Interviewer: The nanobody covers a surface made mostly of β-strands on a DUF2218 domain-containing protein from Rhizobiaceae.

The target is: MREGATLFLTENGGKYLLQLCKHFAHKIAVEQVDDCAELRFSCGTGYLKSAPDGLHIRVVSADDADLAKTKHVIEGHLLRFAFRENAGPLHWTDF

The starting nanobody is: QVQLQESGGGLVQPGGSLRLSCAASGSMNRSVYIGWYRQDPGKGRELVALINRGGHAQYAGSVKGRFTISRDNAKNTVYLEMSSLKPEDTAVYYCNAQALSARFDYKSFWGQGTQVTVSS

The predicted pose of the binder on its target:
């Protein structure tokens, strides 16, 4: 199992968490409780947590290739939802 | 079991500079971020700056362009270079390390804090 983690600094972490959940709810298994969400893709699982500093994102996949896919799908959608923040790419720490 | 020791706080005039240091000891193998928060009396802790294991820094908007976070992996130490200091930067500054735990959980480790006072 491979893991990656990142933090998107924003005051709108809760908003983006809900947008990601809503977007994926008809495509994959989504569990959302309070400030946390689990997104179960075929390539891996995303664990999202909104906090005052922003949106914390952890991804878990079977291997490095699937980890990259899981990062890409979450990051791509997040950055589109957050277009007004003009954010650059996320910087992941892998484990 | 991460221990964090801050240093470098003090009294400085507006427009001045300080460098804070945070020496980390213990296991850092699950660490995602290390960085700085600050706290005014009666308020919650506010993020100042974070740096990940790869050296990528992120800043609160209120300090962008004035503060620089860096790390020295050989000394296991993180620095906050503060310049163009303003009275609103007055706070207790805490070093914080965040490490992965389970699913949604992150373990936070905090230093004891160092006072920064900016007064005219």

What meets that surface?

Designer: All three CDR loops and some framework, numbered sequentially rather than by an antibody scheme. CDR1 lies over target A5 to L7, CDR2 near target H91 to F95, and CDR3 around target Y47 and R58. Every structure and outcome here is a model's prediction, with nothing measured in a lab.

Interviewer: The first step is F104P, in CDR3.

Designer: It is predicted to be helpful and becomes the running best. Phenylalanine touched target C36, A37, E38 and Y47; proline keeps only C36. Binder R103 switches its salt bridge from target E38 to E3, and binder S101 gains a backbone hydrogen bond to target R58. Proline may favor a better loop shape.

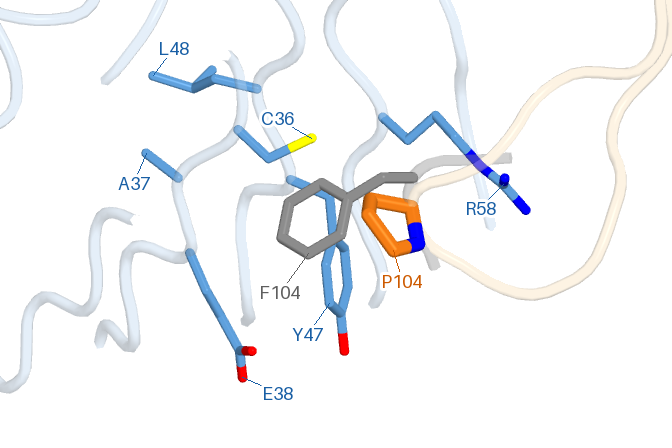
F104P near target C36, E38 and Y47, with the old side chain gray, the new one orange and target residues blue. In every panel, a dashed line is a polar contact in that particular model; some don't hold up in repeat predictions, and the text doesn't count them.

Interviewer: What about S101L, in the same loop?

Designer: That is expected to be a much weaker binder. Binder positions 101 and 105 both lose backbone hydrogen bonds to target R58, and leucine finds no stable partner. Its bulk probably shifts the loop.

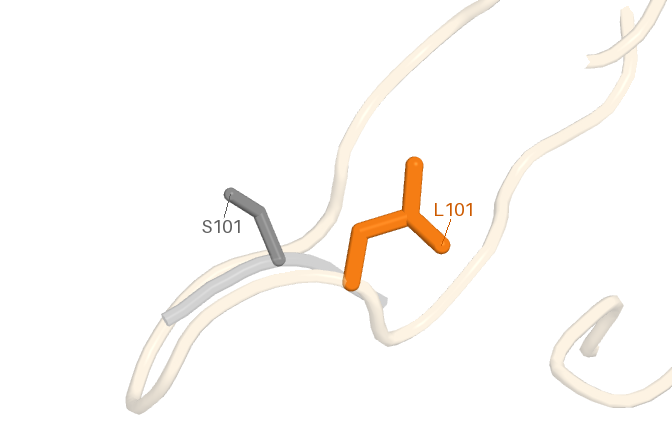
S101L, with no target residue near enough to draw.

Interviewer: And V32Y+Y106F, in CDR1 and CDR3?

Designer: The design is more likely to bind, by the model, so both carry forward. Binder Y32 keeps valine's contacts with target A5 and F95, adds T6 and T93, and hydrogen-bonds to target H56. Binder F106 extends from target H56 and R58 to Y47, K49 and I57. Broader packing may outweigh two lost salt bridges, though this step can't divide the credit.

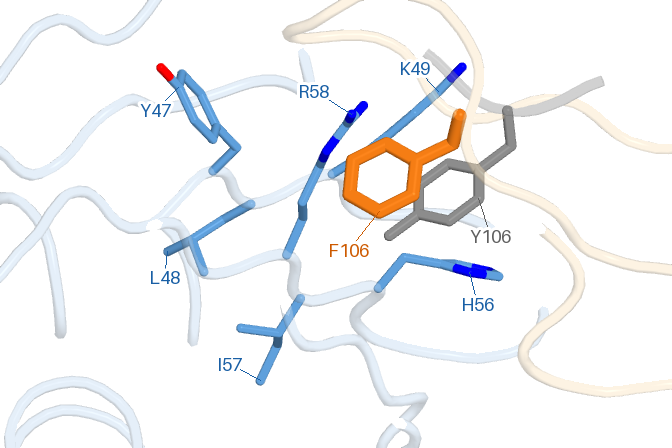
Y106F beside target Y47, K49, H56, I57 and R58.

Interviewer: How does R103G fare?

Designer: It is predicted to be harmless, with no gain, and isn't kept. Arginine lay against target Y47, R58 and V60; glycine makes a backbone hydrogen bond to R58. Removing the repulsion between two arginines may offset the lost packing.

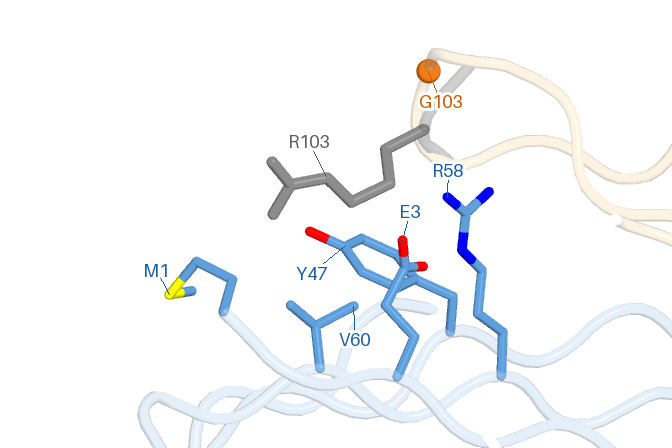
R103G near target Y47, R58 and V60.

Interviewer: Next is R30Q+Q58Y, in CDR1 and CDR2.

Designer: The model finds this far less likely to bind. Neutral glutamine loses binder R30's salt bridge to target E3. Binder position 58 leaves target L9 and only grazes T93. Either loss could be responsible.

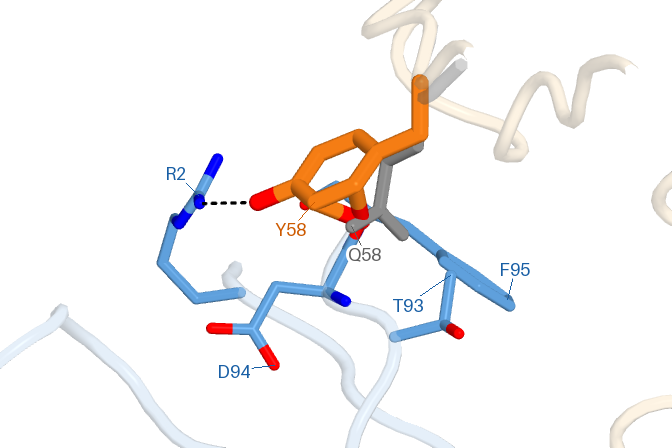
Q58Y near target T93, D94 and F95, with the old binder overlaid on the new pose.

Interviewer: What does L100F+R103M do to CDR3?

Designer: It is predicted to be very harmful. Phenylalanine keeps leucine's partners, target A5, R58 and F95, and methionine keeps arginine's, but binder D105 loses its backbone hydrogen bond to target R58. Since position 103 tolerates glycine, I suspect crowding at 100.

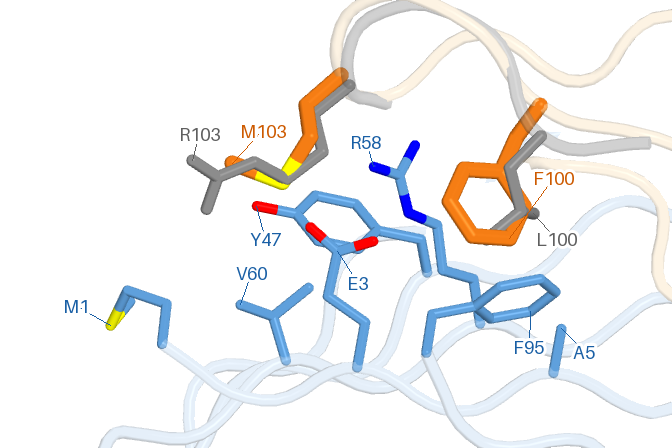
L100F+R103M among target A5, Y47, R58, V60 and F95.

Interviewer: And Y33L, in CDR1?

Designer: The prediction is harmless, and the running best stands. Both side chains rest on target L7, so an aliphatic group seems sufficient.

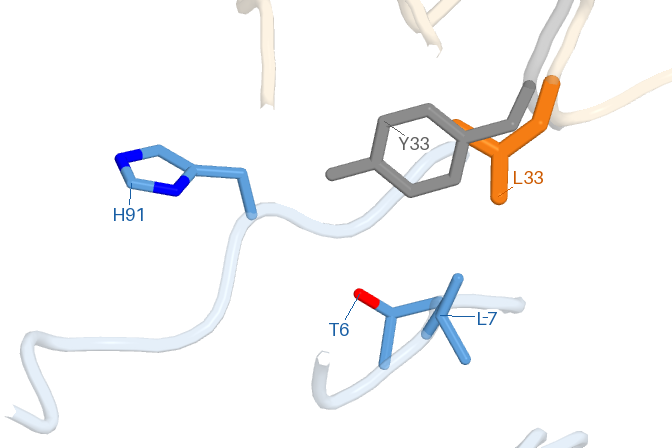
Y33L beside target T6 and L7.

Interviewer: What about R103I+F106T?

Designer: Expect a weaker binder. Isoleucine preserves the packing at 103, but threonine gives up all of binder F106's contacts, from target Y47 to R58. The missing ring is the likelier cause, and new contacts elsewhere don't appear to compensate.

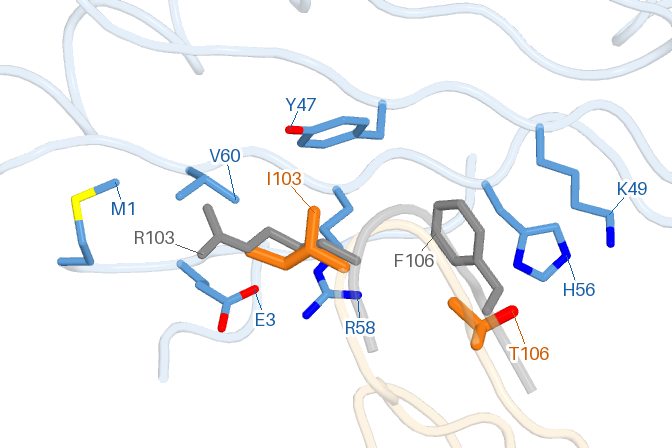
R103I+F106T near target Y47, K49, H56 and R58.

Interviewer: Then S31Y+Y33W, both in CDR1?

Designer: The pair is predicted to be strongly harmful. Position 31 still only brushes target T93 and F95, and 33 still meets target L7, while binder R30 loses its salt bridge to target E3. The added bulk may displace the loop.

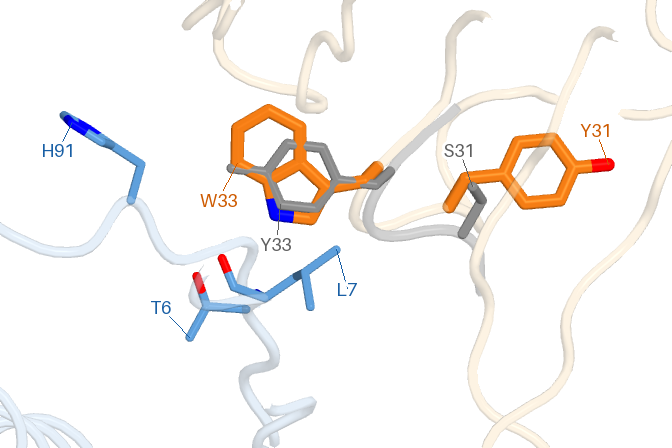
S31Y+Y33W, with target T6, L7 and H91.

Interviewer: How about R53Q+L100F, in CDR2 and CDR3?

Designer: This is expected to be a far weaker binder. Both positions keep their partners, including target T93 for glutamine, but binder Y32 loses target T93 and binder R103 loses target Y47. L100F now appears in two large predicted setbacks, though never alone.

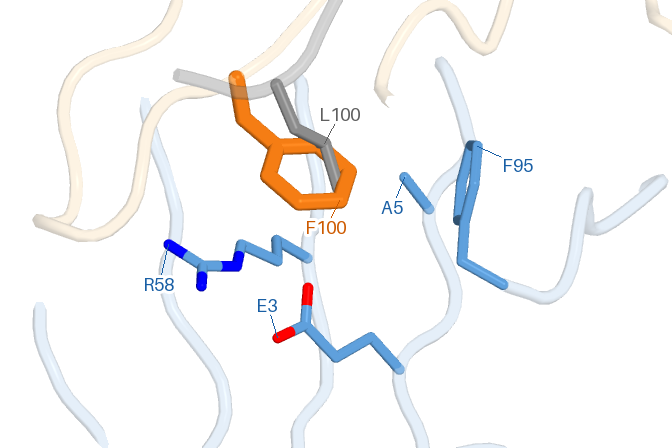
L100F near target A5, R58 and F95.

Interviewer: What happens with R30K?

Designer: By the model, it is less likely to bind. Lysine keeps the charge but loses the salt bridge to target E3, merely skimming target F95. Arginine's longer reach and forked tip probably suit that glutamate.

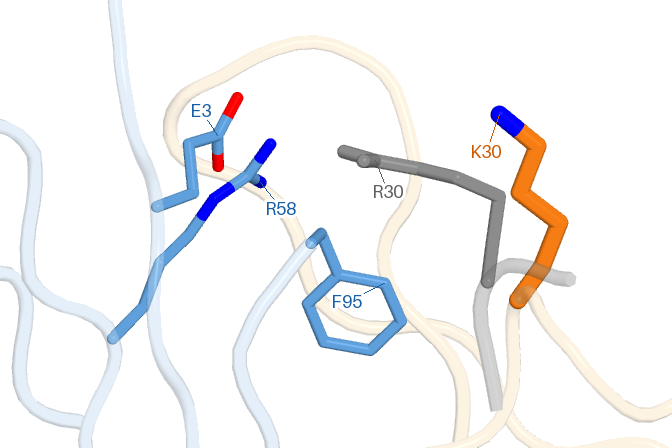
R30K near target E3, R58 and F95.

Interviewer: And Q98K, in CDR3?

Designer: It is expected to be a stronger binder and becomes the running best. Glutamine touched only target H56. Lysine keeps that, packs against target L7 and forms a salt bridge with target D53, so both its carbon chain and its charge seem useful.

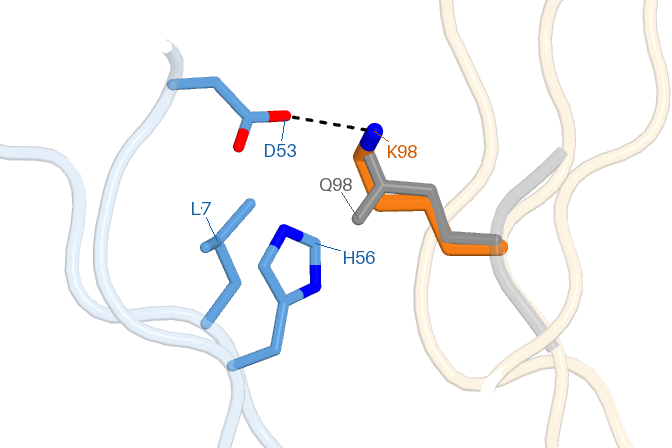
Q98K with target L7, D53 and H56.

Interviewer: What of R30V+Y33L?

Designer: Together they are predicted to be harmful. Leucine still meets target L7, but valine cannot pair with target E3. Y33L alone was neutral earlier, which points to the lost arginine.

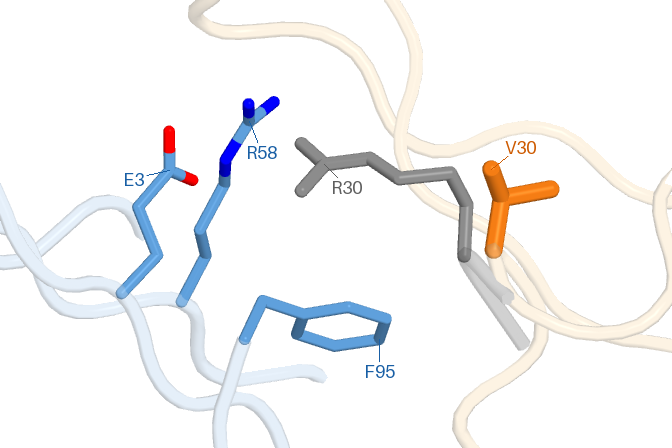
R30V near target E3, R58 and F95.

Interviewer: F106Y restores the starting residue. What follows?

Designer: A weaker binder is expected. Tyrosine hydrogen-bonds to target H56 but loses phenylalanine's packing on I57 and R58. Accommodating the hydroxyl may pull the ring away. This also suggests Y106F contributed to the earlier pair's gain.

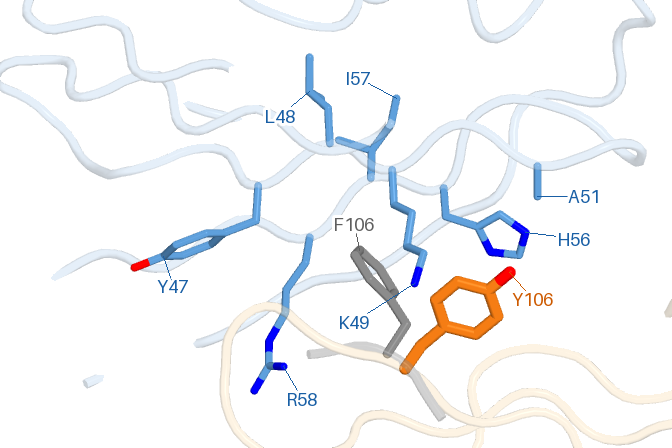
F106Y beside target K49, H56, I57 and R58.

Interviewer: And Y32K?

Designer: The model considers it much less likely to bind and can't place the nanobody reliably. Tyrosine covered target A5 and T6 and hydrogen-bonded to target H56. Lysine may be a poor substitute for that flat ring, but no new contacts can be trusted.

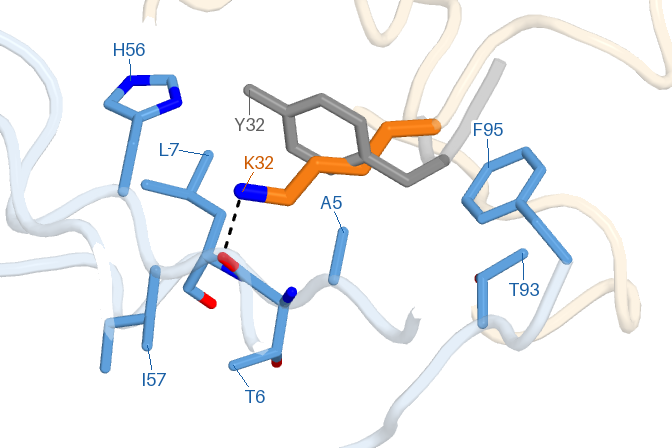
Y32K near target A5, T6 and H56.

Interviewer: What about N52P, in CDR2?

Designer: That replacement is predicted to be harmful. Asparagine hydrogen-bonds to the backbone of target H91. Proline touches H91 but cannot donate a hydrogen bond, which probably explains the cost.

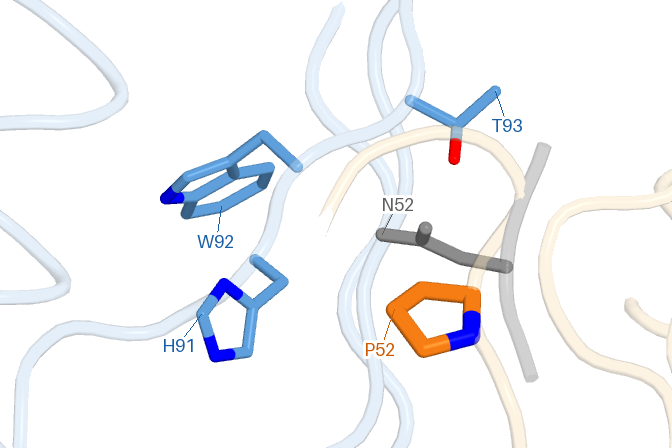
N52P beside target H91, W92 and T93.

Interviewer: And R103G, now with binder K98 present?

Designer: Again it is predicted to be harmless without helping, so arginine stays. Glycine trades the same packing for a backbone hydrogen bond to target R58, while binder F106 picks up target Y47.

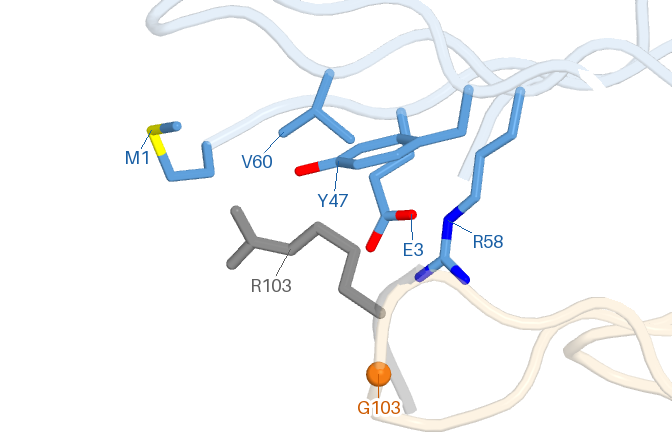
R103G with target Y47, R58 and V60.

Interviewer: Which design is best overall?

Designer: The one carrying V32Y+Q98K+F104P+Y106F. It is expected to be a much stronger binder than the start, with a confidently predicted interface.

Its sequence is: QVQLQESGGGLVQPGGSLRLSCAASGSMNRSYYIGWYRQDPGKGRELVALINRGGHAQYAGSVKGRFTISRDNAKNTVYLEMSSLKPEDTAVYYCNAKALSARPDFKSFWGQGTQVTVSS

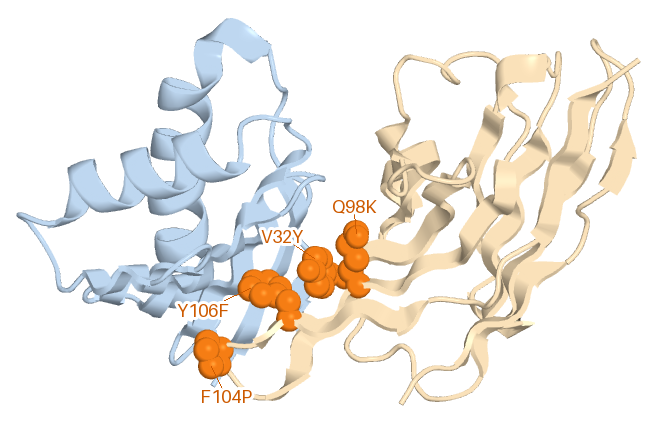
The final complex, with the target pale blue, the binder pale orange and the changed side chains as orange spheres.

Interviewer: So what does this target want from a binder?

Designer: The predictions favor rings lying across its strands: binder Y32 over target A5 and T6, and binder F106 over target K49 and H56 to R58. They favor binder R30 paired with target E3, binder K98 with target D53, and binder N52 hydrogen-bonding to the backbone of target H91. In CDR3, they favor proline at 104 and a small serine at 101, with the backbone positioned to bond to target R58.

Binder position 33 accepts leucine and 103 accepts glycine. The predictions argue against replacing binder R30, even with lysine, and against lysine at 32, proline at 52, leucine at 101 or tyrosine at 106. Larger rings at binder positions 31, 33, 58 and 100, and threonine at 106, also look risky, though that evidence comes only from paired replacements.